The target is AlbB, from Actinomycetes.

Target sequence: MSSGETTTRPVAEELVLLAAYLLSCGRGLLEEPQAYGPLRCLDAGRRVLTLVEQAGLHDERLSAVRARLDDCMCGPMEYRDLPGFLDEVCGSLITALKDSELISASTGHQE

Starting binder sequence: MSEEKIEKFRKVFQKLQDIQKEQGKLVELAEEAVDNGEADNPEIRAFFRREFKSLREEEDKVLRGILDILDA

In silico complex, binder last:
């Protein structure tokens, strides 16, 4: 029936849910092996990029980073070299952010 | 502030903790599968994809329960 249900929900509410997710992760990490911290950060980063898309920023390079993070949902089965994967994803994000300077210029705001 | 709402929030966070603990166990099992040379076994990969997806969907459902409590 309704597609894009997530686009009708205020971003502020989605950020509260993300905050709850992060606080729950933080509490759990006190009792989890240290190796889980990076994995929780990957998932949180994926969730942030999903919210960026839901907020209406449709940038192909940012979406590609999010899609790459989505492909790692199986954890160790998908990224056997976690340090290398993180370096690659951070680099891709930097490149996407340089191109997203488009956002600040694209509306042609009058001064 | 309603004590009833506070208790509902506590239950949401407990459920989140339980699901996140199961995700950790699934990660450990996936690491073991990789160590045992199963990373390229399509049945093993499909199993983990299904299980991670299921846990993530459950986590998202529980997390969204926060909004239901706020709207009540």
């Amino acid at each position: 029936m309704s597609s894009g249900e997530t686009t009708t929900r205020p971003v502020a509410e989605e950020l509260v849910l993300l905050a709850a997710y992060l606080l729950s992760c933080g509490r759990g990490l006190l009792e989890e092996p240290q190796a889980y911290g990076p994995l929780r950060c990957l998932d949180a980063g994926r969730r942030v990029l999903t919210l960026v898309e839901q907020a209406g920023l449709h940038d192909e390079r940012l979406s590609a980073v999010r899609a790459r993070l989505d492909d790692c949902m199986c954890g160790p089965m998908e990224y056997r070299d976690l340090p290398g994967f993180l370096d690659e994803v951070c680099g891709s994000l930097i490149t996407a952010l340089k191109d997203s300077e488009l956002i600040s210029a694209s509306t042609g705001h009058q001064e | 502030m309603s004590e009833e709402k506070i208790e509902k929030f506590r239950k949401v966070f407990q459920k989140l903790q339980d699901i996140q603990k199961e995700q950790g166990k699934l990660v450990e099992l996936a690491e073991e599968a990789v160590d045992n040379g199963e990373a390229d076994n399509p049945e093993i990969r499909a199993f983990f994809r299904r299980e991670f997806k299921s846990l993530r969907e459950e986590e998202d459902k529980v997390l969204r329960g926060i909004l239901d409590i706020l709207d009540a």

All structures and binding outcomes described here are computed predictions, and none has been measured.

## Mutant 1: L63V

L63V, in the binder's second helix, is predicted to weaken binding, so the starting design remains the running best. Leucine rests against target A20 and Y21, whereas valine meets L17 instead. The shorter, branched side chain probably cannot fill the same hydrophobic space.

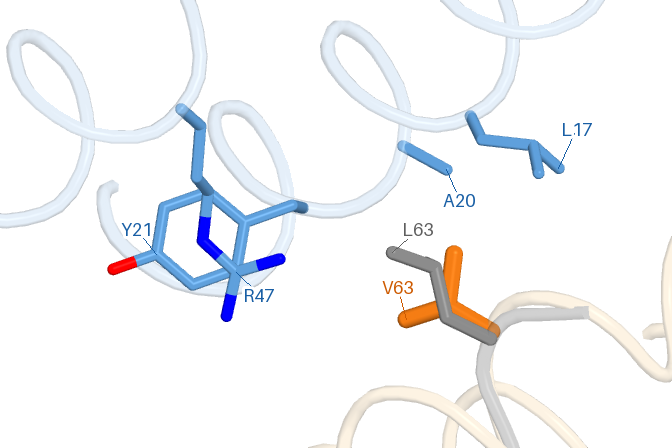
L63V near target L17, A20, Y21 and R47, with the old side chain gray, the new one orange and target residues blue. Throughout, dashed lines are the polar contacts of just the one model drawn; the text goes by what most predictions agree on, which may be fewer bonds.

## Mutant 2: E31W

With E31W, in the first helix, predicted affinity is higher, and this mutant becomes the running best. Glutamate touches only target P76. Tryptophan lies against L39, R80 and L82 and hydrogen-bonds to the P76 backbone, suggesting that the site suits a broad ring with a hydrogen-bond donor. Binder D35 and R56 also gain salt bridges to target R80 and D70, respectively, although binder V27 and V34 lose some packing.

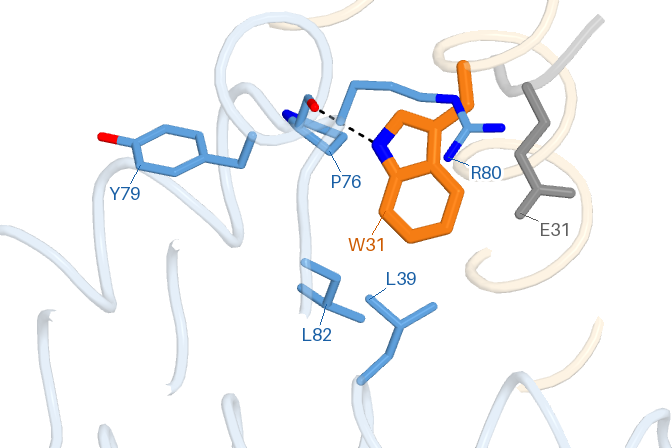
E31W with target L39, P76, Y79, R80 and L82.

## Mutant 3: R64W

R64W leaves predicted affinity about the same and is not kept. In the second helix, arginine pairs with target E14 and touches L17; tryptophan gives these up to lean on R9. The new packing may offset the lost charge pair.

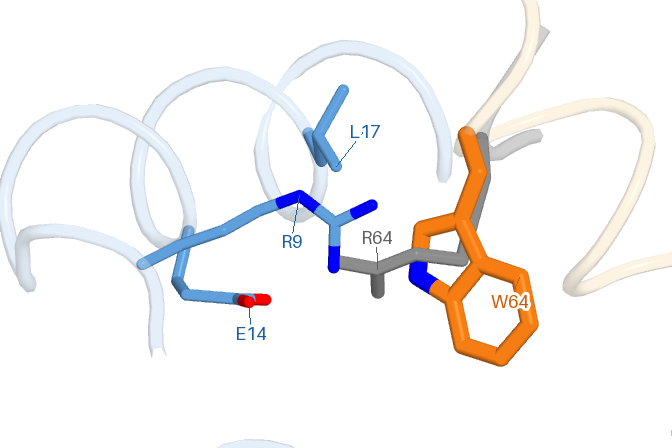
R64W beside target R9, E14 and L17.

## Mutant 4: V34I

Predicted binding is essentially unchanged by V34I, and valine stays. Late in the first helix, isoleucine retains contact with target M77 but exchanges R80 for P76. The salt bridge to target R80 passes from binder D35 to D40, so the extra carbon appears to rearrange contacts without net benefit.

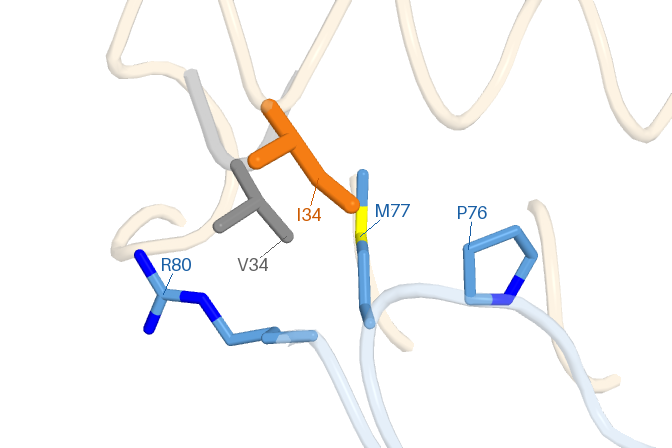
V34I with target P76, M77 and R80.

## Mutant 5: F52Y and E59Q

Together, F52Y and E59Q lower predicted affinity, and neither is retained. Both lie in the second helix. The ring at 52 moves from target C74 and P76 to M73, while residue 59 stays against Y21 but trades its salt bridge with R47 for a hydrogen bond. Either change could be responsible.

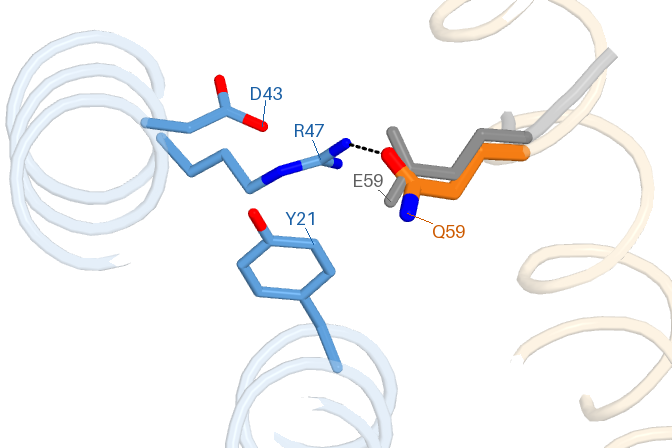
E59Q near target Y21, D43 and R47.

## Mutant 6: R49M

R49M is predicted to weaken binding and is discarded. This second-helix arginine forms a salt bridge with target D71 and lies along C74 and G75, whereas methionine only grazes C74. Binder R56 also loses its pairing with target D70. A neutral chain seems a poor substitute beside this acidic stretch.

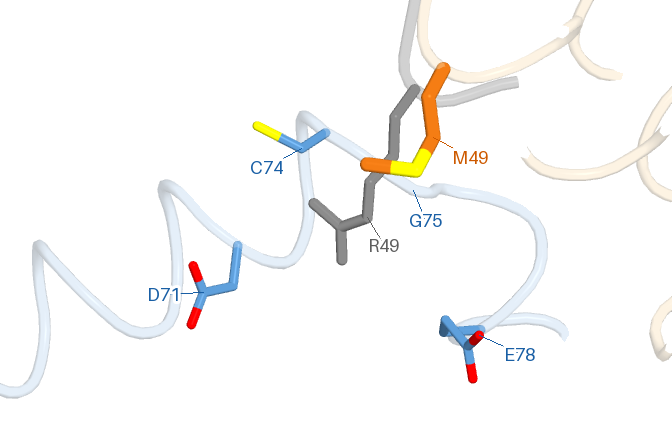
R49M with target D71, C74, G75 and E78.

## Mutant 7: F13S and R49N

Predicted affinity is lower with F13S and R49N, so the running best stands. In the first helix, serine replaces phenylalanine's packing against target A20 and S24 with hydrogen bonding to S24. Asparagine at 49 loses the salt bridge to target D71 and scarcely reaches C74, G75 and P76. This agrees with a need for arginine at 49, although losing the aromatic ring may contribute.

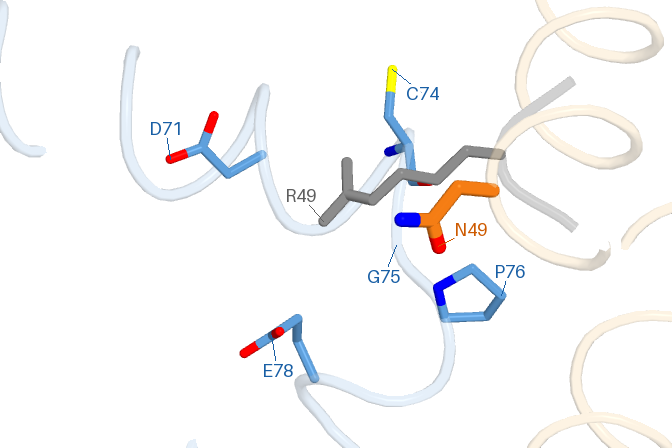
R49N beside target D71, C74, G75, P76 and E78.

## Mutant 8: F52G and E59R

Combining F52G with E59R makes little difference to predicted affinity, and the pair is not adopted. Glycine gives up the contacts with target C74 and P76. Arginine at 59 still touches Y21, but pairs with D43 instead of R47 and sits near the like-charged R46. This mixed patch of the target apparently offers a partner to either charge, though a gain from one mutation could conceal a loss from the other.

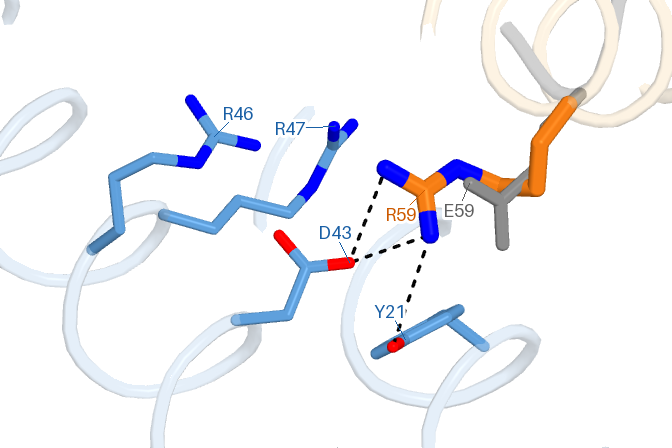
E59R with target Y21, D43, R46 and R47.

## Mutant 9: Q17N and A30R

Q17N with A30R is predicted to weaken binding greatly, and both first-helix mutations are dropped. Residue 17 leaves target R27 and hydrogen-bonds to S24, while arginine at 30 only brushes P76. Binder V34 and F48 both lose contact with target M77, and V34 also loses R80. The bulky arginine may disturb this cluster, but its effect is not isolated.

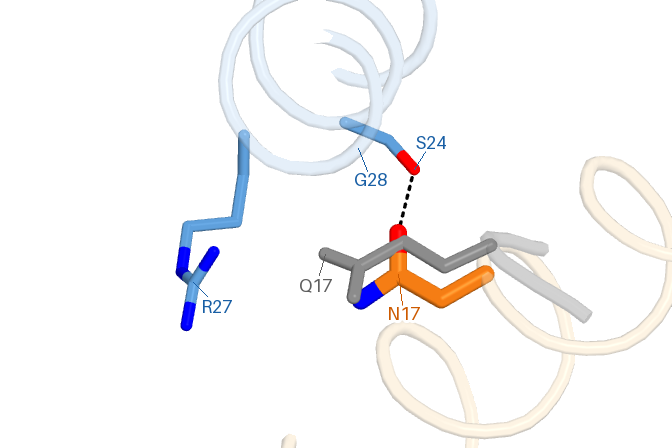
Q17N near target S24, R27 and G28.

## Mutant 10: R45K

R45K has no appreciable effect on predicted binding, so arginine remains. Early in the second helix, lysine loses the salt bridge to target E78 but lies against both E78 and M77. That charge pair therefore seems dispensable when a long, basic side chain maintains the packing.

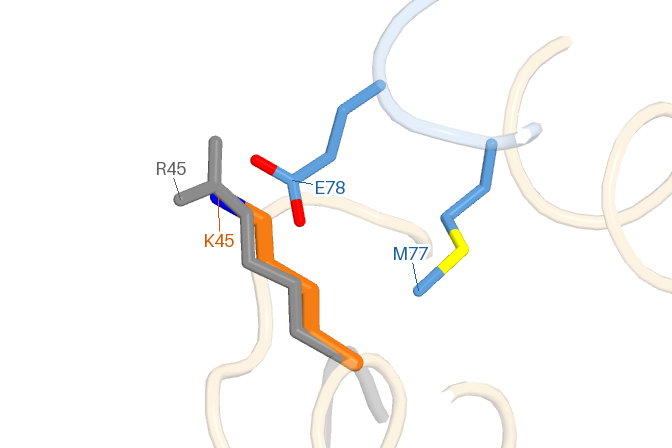
R45K with target M77 and E78.

## Mutant 11: R45Q and R56F

The mutant carrying R45Q and R56F has lower predicted affinity and is set aside. Glutamine loses the interaction with target E78, and phenylalanine, midway along the second helix, exchanges a salt bridge to D70 for contact with M73 and C74. Binder D60 also separates from target R47. The added hydrophobic contact probably fails to repay the lost charge pairing.

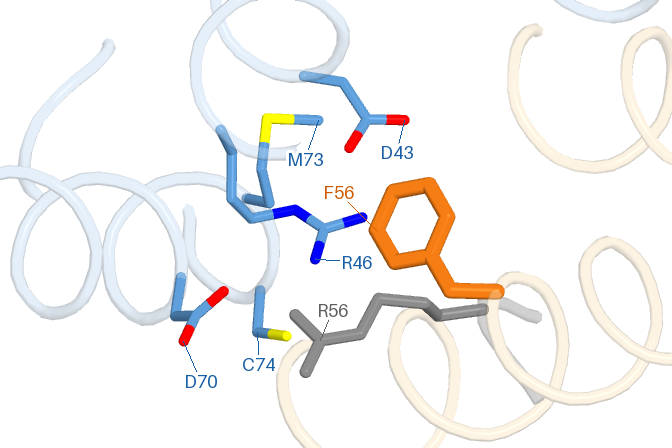
R56F among target D43, R46, D70, M73 and C74.

## Mutant 12: Q17R and D71Y

Q17R and D71Y together are predicted to strengthen binding, and they join E31W in the running best. Near the binder's C terminus, aspartate has no lasting target contact, whereas tyrosine hydrogen-bonds to target R9 and E13 and rests against E13. Arginine at 17 only skims target S24 and R27, where glutamine lay against R27. The contacts point toward the tyrosine, but neither mutation is tested alone.

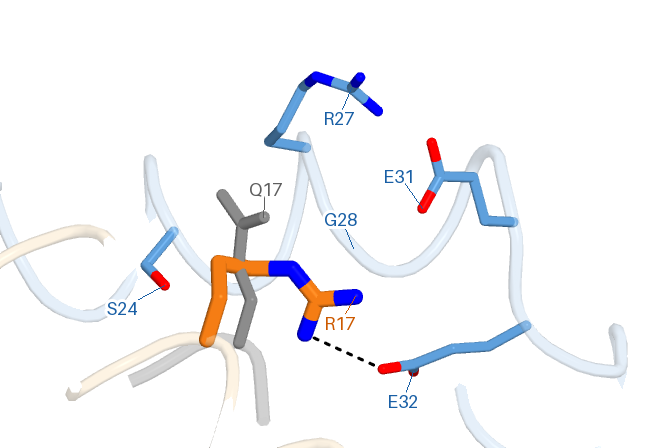
Q17R with target S24, R27, G28, E31 and E32.

## Mutant 13: F48V

F48V lowers predicted affinity relative to the new running best and is not kept. At this second-helix position, valine still meets target M77 and adds P76. Nearby, however, binder R49 loses target G75 and binder F52 loses target C74. The smaller side chain may bury less surface and shift its neighbours.

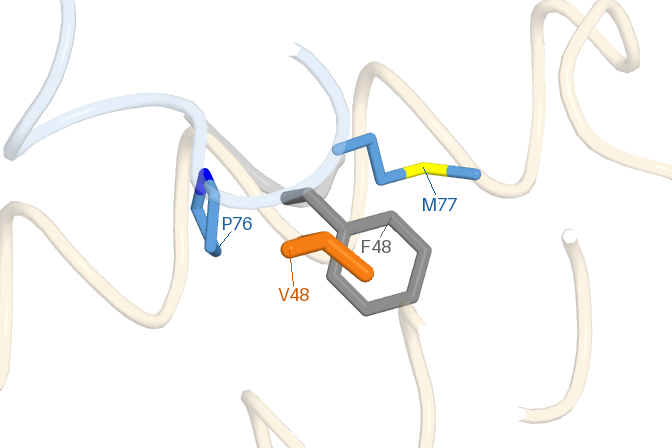
F48V beside target P76 and M77.

## Mutant 14: F48V and R56L

Pairing F48V with R56L also weakens predicted binding, leaving the running best in place. Valine again touches target P76 and M77, while leucine meets M73 instead of R46 and cannot form the salt bridge to D70. Binder R49 loses a pairing with target E78. Since F48V is unfavorable alone, this shows only that R56L does not rescue it.

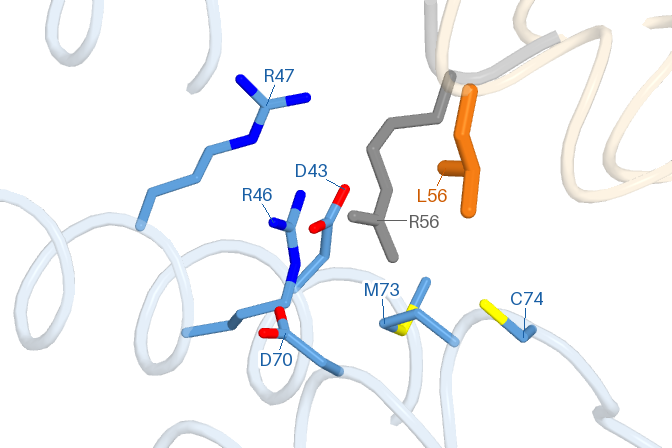
R56L with target D43, R46, R47, D70, M73 and C74.

## Mutant 15: F48W

With F48W, predicted affinity holds roughly level, and phenylalanine is retained. Tryptophan preserves the contact with target M77, while binder W31 shifts from target A35 and L39 to P76. Taken with F48V, this suggests that position 48 needs bulk but gains nothing from a larger ring.

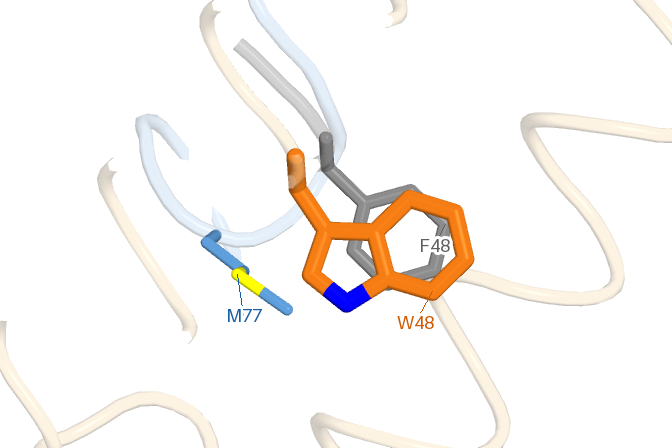
F48W beside target M77.

## Mutant 16: Q20N

Q20N is predicted to weaken binding and is not carried forward. From the middle of the first helix, glutamine touches and hydrogen-bonds to target S24. Asparagine keeps the packing and backbone hydrogen bond with target R40 but loses S24. The amide is the same, so the likely cause is a reach one carbon shorter.

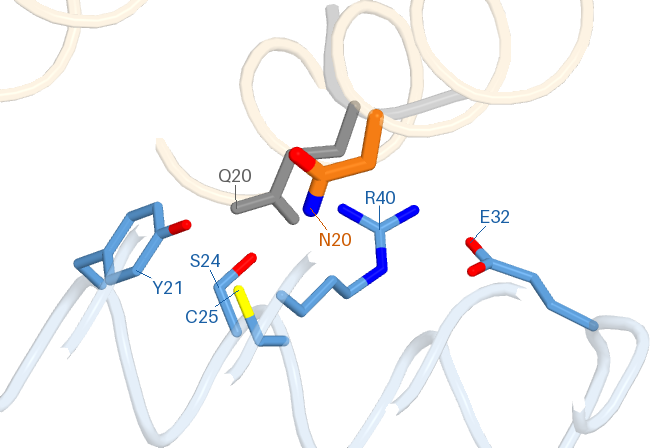
Q20N among target Y21, S24, C25, E32 and R40.

## Mutant 17: Q14V and G24V

Q14V and G24V, both in the first helix, leave predicted affinity much as it is, and neither is adopted. Residue 14 has no persistent target contact in either form. Valine at 24 replaces glycine's backbone hydrogen bond to target Y36 with packing against E32 and Y36, possibly an even trade.

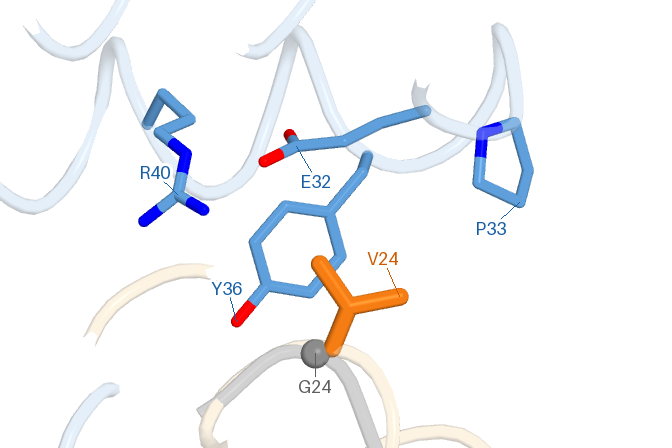
G24V with target E32, P33, Y36 and R40.

## Mutant 18: G24I

Predicted affinity falls with G24I, so glycine stays. Like valine, isoleucine touches target E32 and Y36 and lacks the backbone hydrogen bond. Here, however, binder W31 loses target A35 and binder V34 loses target R80. The larger side chain may push this part of the helix away, although the accompanying Q14V makes the comparison with valine imperfect.

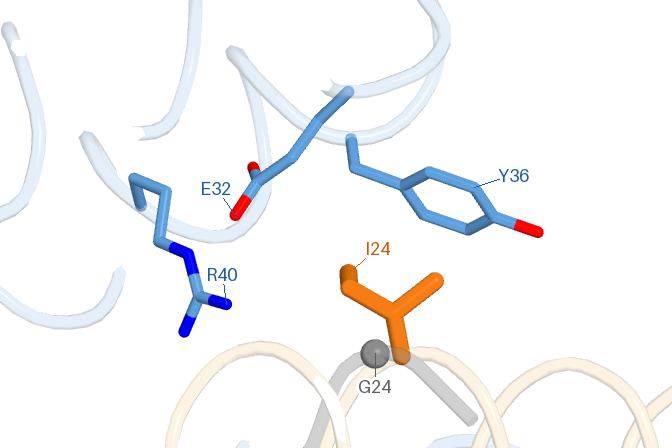
G24I near target E32, Y36 and R40.

## Mutant 19: R56L and D60G

R56L combined with D60G gives lower predicted affinity, and the running best is unchanged. Leucine again trades the salt bridge with target D70 for contact with M73, and glycine removes the salt bridge with target R47. Lost charge pairing is a plausible cause, and glycine may also destabilize the second helix.

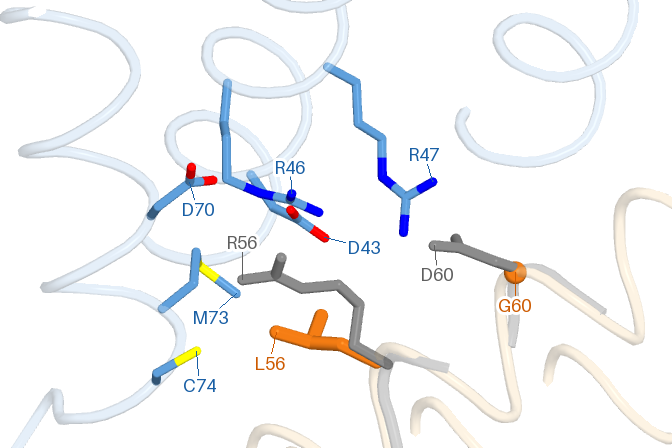
R56L and D60G with target D43, R46, R47, D70, M73 and C74.

## The final design and what the target favors

The best design overall is mutant 12, which carries Q17R, E31W and D71Y. Its predicted affinity is higher than that of the starting design, and its interface is modelled with confidence.

Final binder sequence: MSEEKIEKFRKVFQKLRDIQKEQGKLVELAWEAVDNGEADNPEIRAFFRREFKSLREEEDKVLRGILDILYA

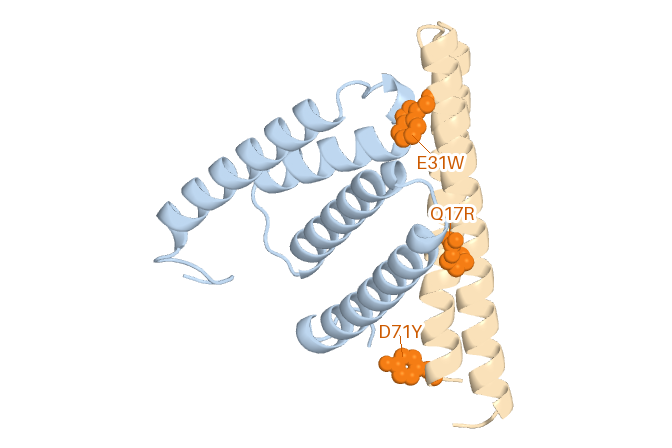
The final complex, with the target pale blue, the binder pale orange and the side chains of Q17R, E31W and D71Y as orange spheres.

On the binder's first helix, the predictions favor tryptophan at 31, beside target A35 and L39 in the final model; this is the only gain traced to a single mutation. They also favor glutamine at 20, long enough to reach target S24, and a small residue at 24, next to target Y36, where valine appears tolerated but isoleucine does not.

On the second helix, they favor an aromatic residue at 48 against target M77, leucine at 63 against target A20 and Y21, and arginine at 49 facing target D71 and E78. Binder R56 and D60, paired with target D70 and R47, seem worth preserving, though the evidence comes only from combined mutations. Tyrosine at 71 extends the interface to target R9 and E13 and is favored together with arginine at 17. Binder positions 34, 45 and 64 each accept a substitution with little predicted effect.

The changes to avoid, according to the predictions, are shortening the side chains at 20, 48 and 63, neutralizing the charge at 49, and combining Q17N with A30R, which disrupts the modelled packing around target M77.